The target was an HTH merR-type domain-containing protein from Lentilactobacillus. Its binding site spanned several helices and an adjoining patch of strands and loops.

Target sequence: MMTDFSPDESFIDTNKLIFGIGQVQQITGVSGRQLRYWEAQKYISPLDQKKGVSRQYSLRTLFLIFHINRFIEQGFTLQAAVDHAQKFDAQIPALRKFLRGQLKGVTISDDKTLLDFGYLNHHHDKHVYGVIDQGGETSFEIKDVASQSH

Starting binder, a three-helix miniprotein of 63 residues: DNDDPSIEKLFEALKKYVKKNGLTEEQKIDFAIEVMSFIIFSFQSPIAAGIAILEVIEAILEN

Structure prediction before any mutation:
């Protein structure tokens, strides 16, 4: 039998997308000394690692580090940068839950990408799209569902 | 820096992950949602966030 796992509910094994401290430094530009300092201050938390294994970080923590550093580059003090980045990080679970519940699909067209959110409420007379154009501008479109032949 | 390759390394890692794991279309959408959730708050410019989201979609959802 060629089954060494049974992926029942989780669509993604995010444990296989982890980043070592060297990768985090290359991606974020934050030094290893600074990362250890932020860890000691409890601003960030590496993955639970066995003794003798180098620090590893989740994707979520990678973006937290990235965000802290960008605020510092904009002139925030470290504590202010951490406070802002942690507020954003705390909002991610709610955003993820909303998208997982409402995002029905993604359609890529000539000059824009549509995020299909389905019908607005129970009326089925309006369809909601998130729109991202090639320049990165974002918007929503609500399209009336005309009497289509379908 | 304008030419900071750090984000590009992230997108290359995402592409490799998708290819290695053979994700279904549903799994790709779920993965894209996960990454988009992080990216929306990681960039302060709405335009930069939008561009990053397009790159995530390309890396994850496009064959």
């Amino acid at each position: 039998m060629m089954t060494d796992f049974s992926p029942d509910e989780s669509f993604i094994d995010t444990n296989k997308l982890i980043f070592g401290i060297g990768q985090v430094q290359q991606i974020t530009g934050v030094s290893g000394r600074q990362l250890r300092y932020w860890e000691a201050q409890k601003y960030i938390s590496p993955l639970d690692q066995k003794k003798g294994v180098s620090r590893q970080y989740s994707l979520r923590t990678l973006f937290l580090i990235f965000h802290i550093n960008r605020f510092i580059e904009q002139g925030f003090t470290l504590q202010a940068a951490v406070d802002h980045a942690q507020k954003f990080d705390a909002q991610i679970p709610a955003l993820r839950k909303f998208l997982r519940g409402q995002l029905k699909g993604v359609t890529i067209s000539d000059d824009k990408t549509l995020l299909d959110f389905g019908y607005l409420n129970h009326h089925h007379d309006k369809h909601v799209y998130g729109v991202i154009d090639q320049g990165g501008e974002t918007s929503f479109e609500i399209k009336d569902v005309a009497s289509q032949s379908h | 820096d304008n030419d900071d390759p750090s984000i590009e390394k992230l997108f290359e890692a995402l592409k490799k992950y998708v290819k290695k794991n053979g994700l279904t279309e549903e799994q790709k959408i779920d993965f894209a949602i996960e990454v988009m959730s992080f990216i929306i708050f990681s960039f302060q410019s709405p335009i930069a966030a939008g561009i990053a989201i397009l790159e995530v979609i390309e890396a994850i959802l496009e064959n």

All structures and outcomes here were computed rather than measured, and remain unverified predictions.

The modeled complex suggested that I7E/M36K, versus the starting design, greatly loosened binding. The binder's Ile7, in helix 1, had rested against target Phe66, and its Met36, in helix 2, had grazed target Leu103. The mutant could not be placed reliably. Both swaps put a charge beside a nonpolar side chain, so either could have been responsible.

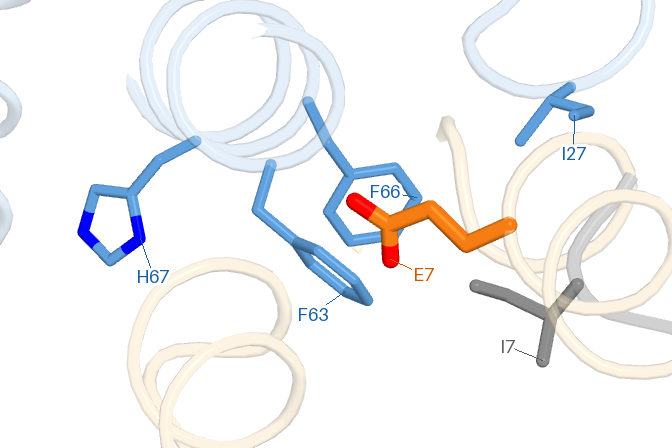
I7E laid onto the earlier pose near target Ile27, Phe63, Phe66 and His67, with the old side chain gray, the new one orange and target residues blue. These views use one predicted model apiece and draw its polar contacts as dashes; the discussion ignores those that don't recur across predictions.

F31L/I47K seemed to enhance predicted affinity. In binder helix 2, Phe31 had leaned on target Leu17, whereas leucine only brushed Ile12, Leu17 and Leu59. In helix 3, position 47 moved from target Glu137 to Gly135 and Gly136. Lysine may have suited this loop edge better, although no salt bridge appeared and neither swap was tested alone. This mutant became the working design.

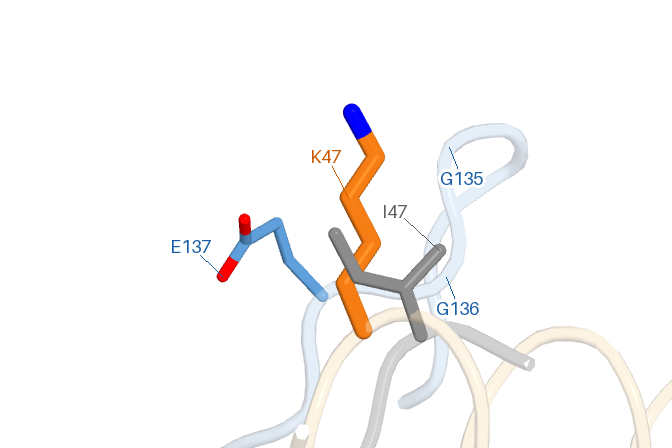
I47K beside target Gly135, Gly136 and Glu137.

Computed scoring placed Y17F/E26A above the working design. In binder helix 1, Phe17 kept tyrosine's contacts with target Lys16 and Leu17 and added Ile12. In helix 2, Glu26 had skimmed target Phe11, and alanine made no lasting contact. Removing polar groups near a greasy patch plausibly helped, but the credit could not be divided. Both swaps were carried forward.

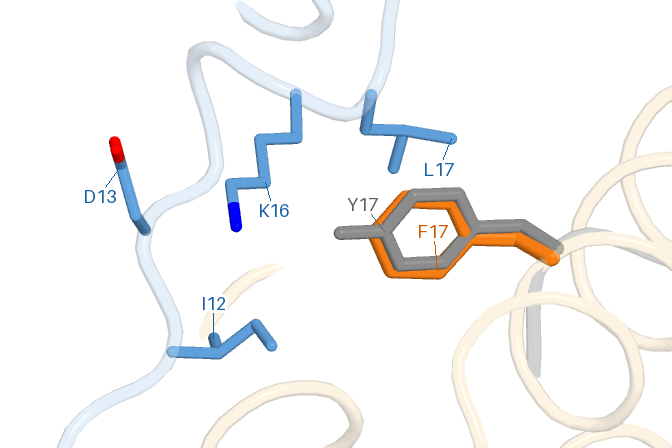
Y17F among target Ile12, Asp13, Lys16 and Leu17.

Relative to the working design, M36K/Q44M made the predicted interaction much weaker. The binder's Met36 had lightly touched target Leu103, and its loop residue Gln44 had grazed Arg70 and Gln74. No dependable complex emerged. This second collapse with Lys36 suggested that a charge there was poorly tolerated, though the swap was never isolated.

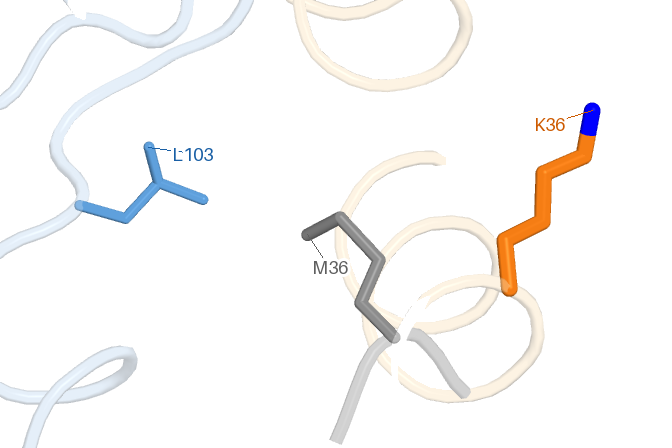
M36K laid onto the earlier pose beside target Leu103.

The model suggested that I7E/E34D left affinity lower than before. Binder Glu7 gave up isoleucine's contact with target Phe66. In helix 2, Asp34 kept the salt bridges to target Arg96 and Arg100, but the shorter side chain no longer lay against Thr14 and Arg96. Since the charge pairing survived, lost packing at either position was the likelier cause.

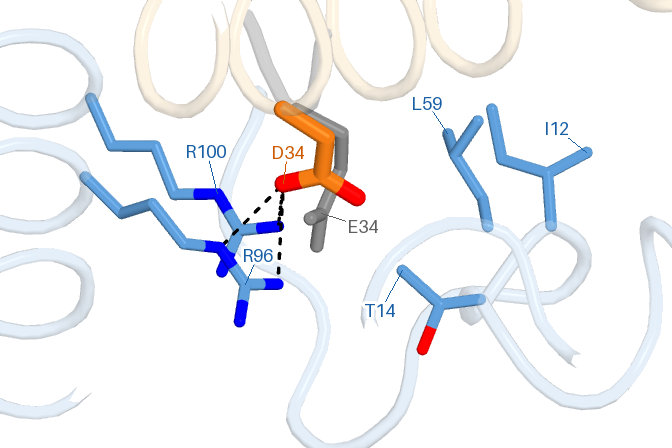
E34D with target Thr14, Arg96 and Arg100.

With F38E on the binder, predicted affinity decreased. Phe38, in helix 2, had nestled among target Leu59, Arg60, Phe63 and Ile92. Glutamate retained only Phe63 and Ile92 and brought its charge near target Asp89. This largely hydrophobic pocket apparently preferred a ring to an acid.

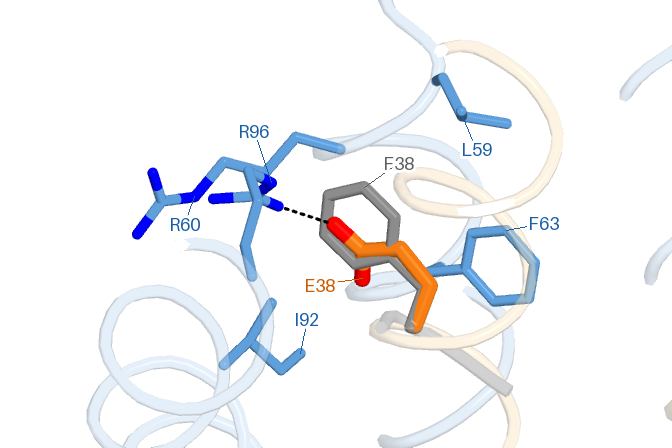
F38E among target Leu59, Arg60, Phe63 and Ile92.

The modeled complex suggested that S37A/I53P loosened binding severely. Binder Ser37, in helix 2, had sat against target Leu95 and Arg96, and binder Ile53 against target Ile132. The mutant found no credible binding position. Proline probably disrupted helix 3, since it cannot donate a backbone hydrogen bond, but the alanine's effect remained unknown.

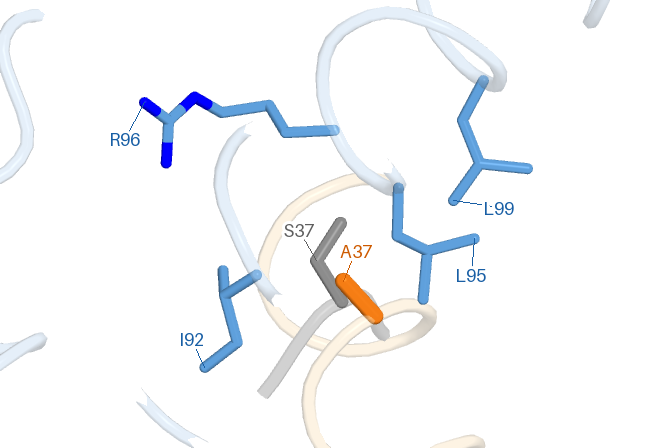
S37A near target Ile92, Leu95, Arg96 and Leu99.

A13E seemed to leave predicted affinity intact. Ala13, in binder helix 1, had just reached target Phe19 and Gln23. Glutamate settled against Phe19 and hydrogen-bonded to Gln23, while binder Lys9 lost touch with target Ile27. Gains and losses may have cancelled, and the swap was not kept.

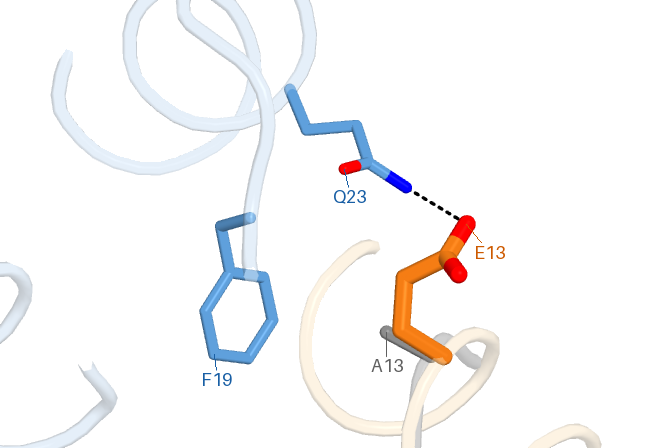
A13E beside target Phe19 and Gln23.

Computed scoring put A13G/E62F below the working design. Binder Gly13 traded faint contacts with target Phe19 and Gln23 for one with Ile27. Near the binder's C-terminus, Phe62 kept glutamate's contact with target Ile108 and added Met1 and Met2. However, the pose shifted, and binder Leu10 left target Phe63. Glycine may have destabilized helix 1, or the new ring may have pulled the binder out of position.

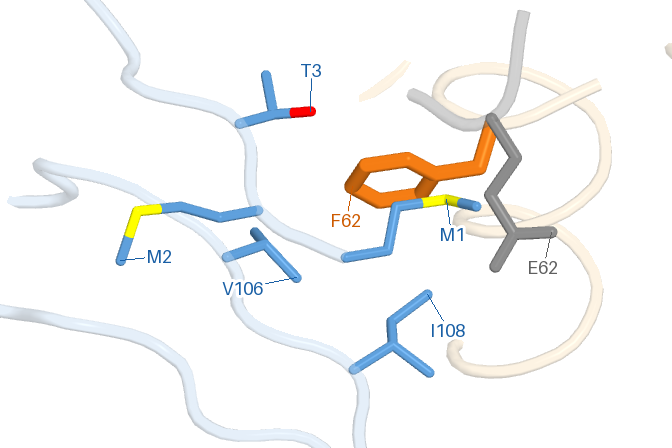
E62F with target Met1, Met2, Val106 and Ile108.

Against the working design, L10Q/F17L made the predicted interaction far weaker. In binder helix 1, Leu10 had fitted among target Phe19, Ile27 and Phe63, and Phe17 had covered Ile12, Lys16 and Leu17. The model gave no trustworthy arrangement for the mutant. A polar amide in Leu10's oily pocket was the stronger suspect, since F17L preserved hydrophobic character.

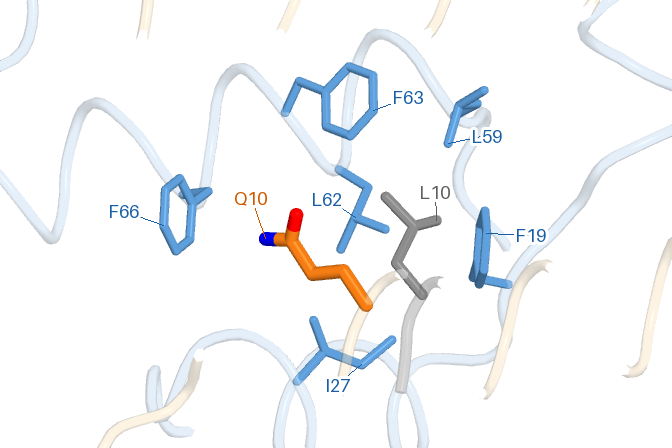
L10Q among target Phe19, Ile27, Phe63 and Phe66.

The model suggested that F38Y/S42D left affinity about where it was. Binder Tyr38 kept phenylalanine's pocket contacts and added a backbone hydrogen bond with target His67. Further along helix 2, Asp42 replaced serine's hydrogen bonds to target His67 and Arg70 with a salt bridge to Arg70, still touching Phe66. Keeping the ring and exchanging polar interactions looked like an even trade. Neither swap was retained.

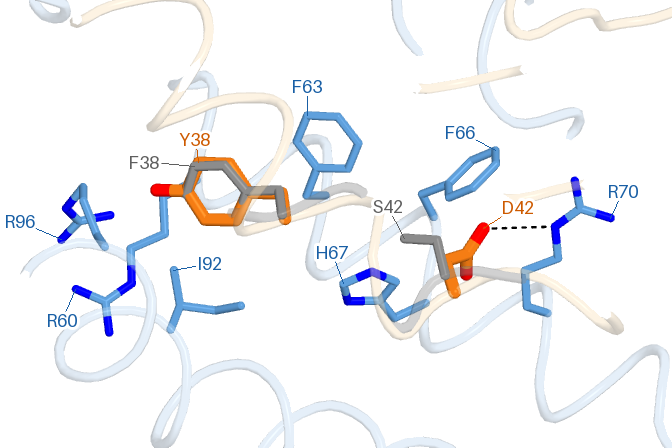
F38Y and S42D with target Arg60, Phe63, His67, Arg70 and Ile92.

With F17L/E62G on the binder, predicted affinity roughly matched the working design, which stayed unchanged. Binder Leu17 held target Leu17 but released Ile12 and Lys16, and Gly62 let go of target Ile108. These contacts appeared dispensable, which pointed further toward L10Q as the cause of the earlier collapse.

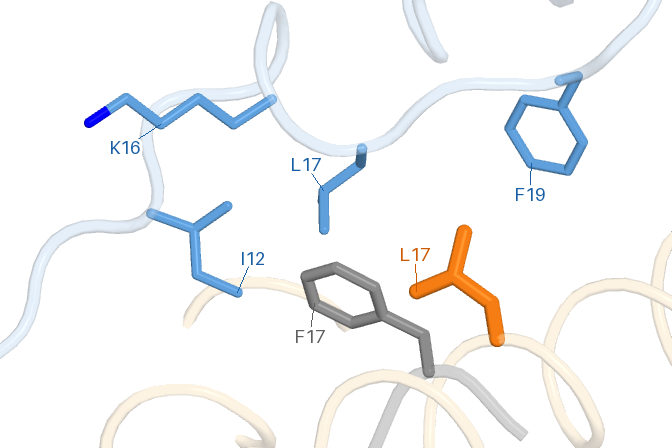
F17L near target Ile12, Lys16, Leu17 and Phe19.

The modeled complex suggested that F17T/I51M did not appreciably change binding. Binder Thr17 only grazed target Leu17 and Phe19, while Met51, in helix 3, added target Gly136 to isoleucine's contact with Gly135. Compensation was possible, but position 17 again seemed able to do without a ring. The swaps were dropped.

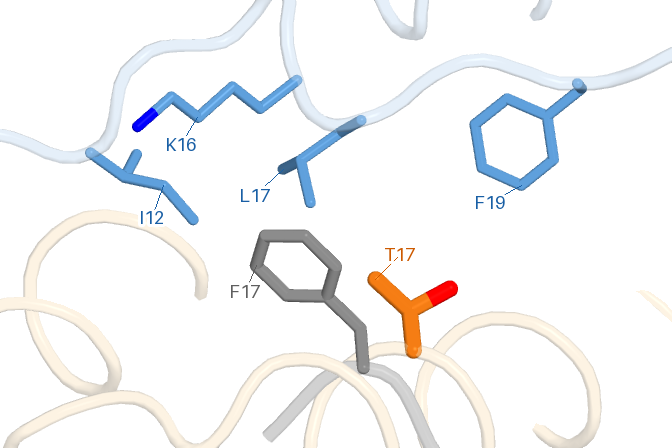
F17T near target Ile12, Lys16, Leu17 and Phe19.

I57S seemed to diminish predicted affinity. Ile57, in binder helix 3, had spanned target Val106 and Ile108, whereas serine reached only Ile108. Binder Phe38 also slipped away from target Leu59 and Arg60. A small polar side chain probably covered this hydrophobic strand too poorly to keep the binder well seated.

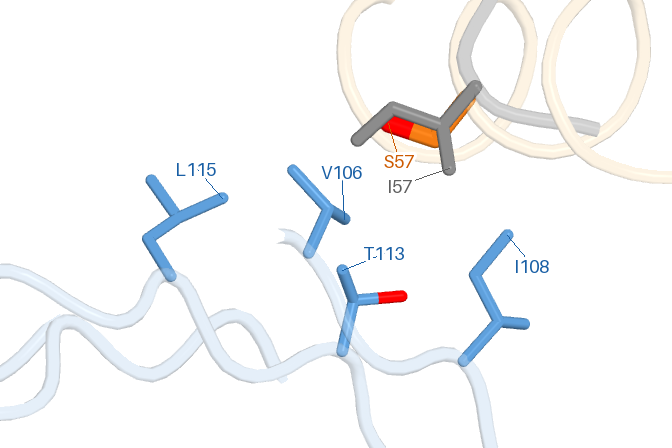
I57S beside target Val106, Ile108, Thr113 and Leu115.

Computed scoring ranked I7M/M36L below the working design. Binder Met7 still met target Phe66, and Leu36 brushed target Leu95 instead of Leu103. Elsewhere, binder Ser42 lost its hydrogen bond with target Arg70, and Lys47 and Ile51 left target Gly135. Both swaps were conservative, and their own contacts did not explain the decline.

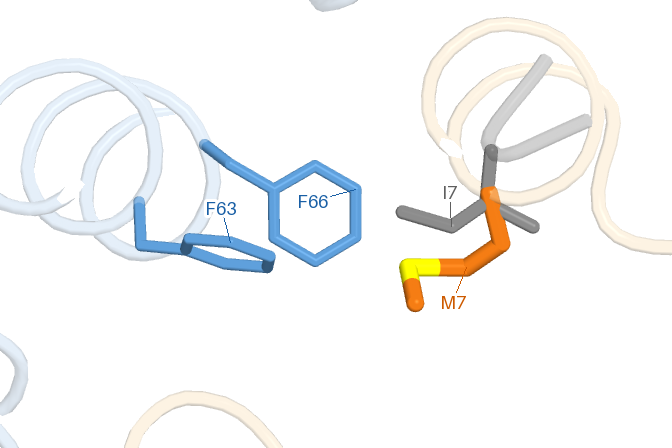
I7M beside target Phe63 and Phe66.

Relative to the working design, S6G made the predicted interaction stronger. Near the start of binder helix 1, serine and glycine alike only skimmed target Gln26 and Ile27, and binder Lys9 lost its contact with Ile27. The contacts offered no explanation for the gain. This mutant became the working design.

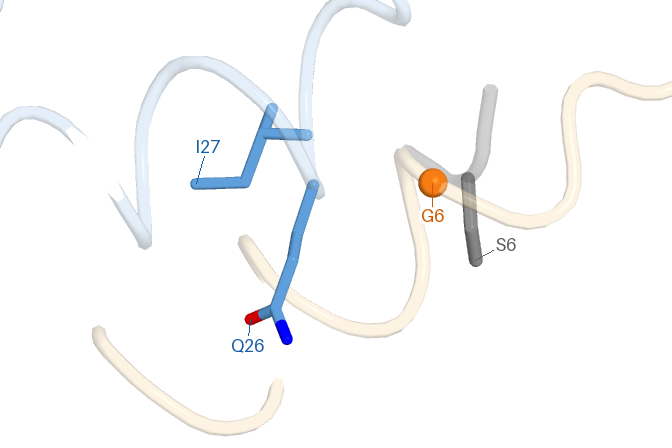
S6G next to target Gln26 and Ile27.

The model suggested that F38E/L54R lowered affinity. Binder Glu38 again lost target Leu59 and Arg60 and approached Asp89, despite now forming a salt bridge with Arg96. In helix 3, Arg54 kept leucine's contacts with target Thr113, Ile132 and Gln134, added Asp133 and hydrogen-bonded to Thr113. Since F38E had been unfavorable alone, these additions probably failed to make up for the missing ring.

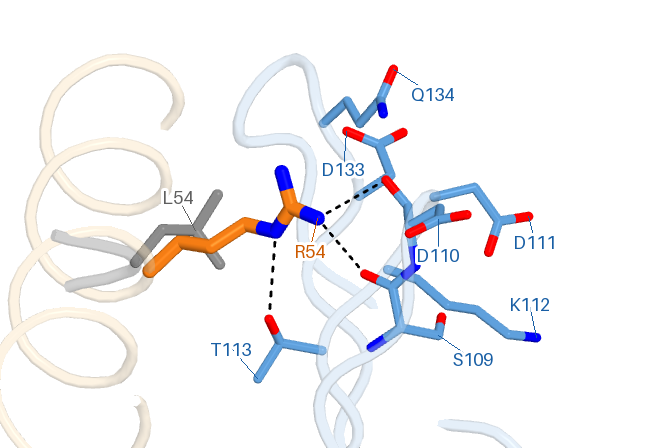
L54R with target Thr113, Asp133 and Gln134.

With L10K on the binder, predicted affinity decreased sharply. Leu10 had contacted target Phe19, Ile27 and Phe63, whereas lysine lay against Ile27, Thr28 and Phe66, and binder Ile7 lost target Phe66. The charged side chain apparently avoided the hydrophobic pocket, consistent with the result for glutamine there.

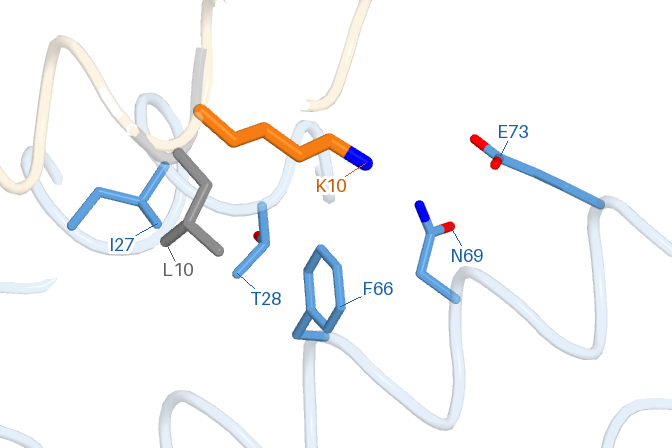
L10K, with the old binder laid onto the new pose, near target Ile27, Thr28 and Phe66.

The best design combined S6G/Y17F/E26A/F31L/I47K. It was predicted to bind far better than the start, with a confidently modeled interface.

Final sequence: DNDDPGIEKLFEALKKFVKKNGLTEAQKIDLAIEVMSFIIFSFQSPKAAGIAILEVIEAILEN

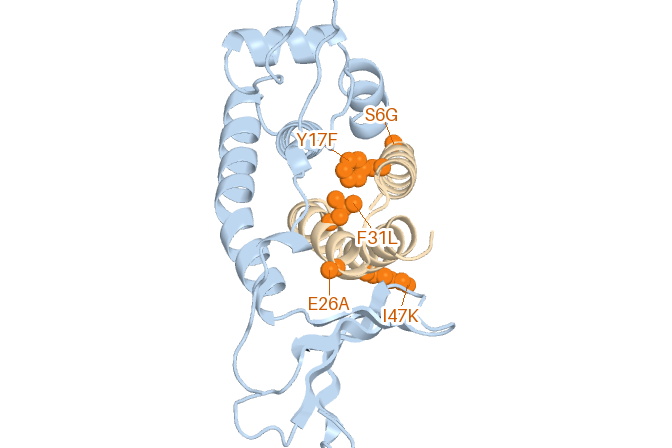
The final complex, with the target pale blue, the binder pale orange and side chains that differ from the start as orange spheres.

Overall, the predictions favored hydrophobic anchors on all three binder helices: leucine at 10 against target Phe19, Ile27 and Phe63; an aromatic ring at 38 among target Leu59, Arg60, Phe63 and Ile92; and isoleucine at 57 across target Val106 and Ile108. Single swaps supported each. The binder's acidic residues at 30 and 34 paired with target Arg100, and 34 also with Arg96, though their necessity went untested. Paired swaps gave weaker support for keeping Ile7 and Met36.

The predicted gains came from Gly6 and the pairs Leu31 with Lys47 and Phe17 with Ala26, while binder position 17 also tolerated smaller residues. The predictions disfavored polar or charged replacements for the anchors, especially an acid near target Asp89, and probably also lysine at 36 and proline within helix 3. Extra hydrogen bonds or salt bridges did not in themselves improve predicted binding.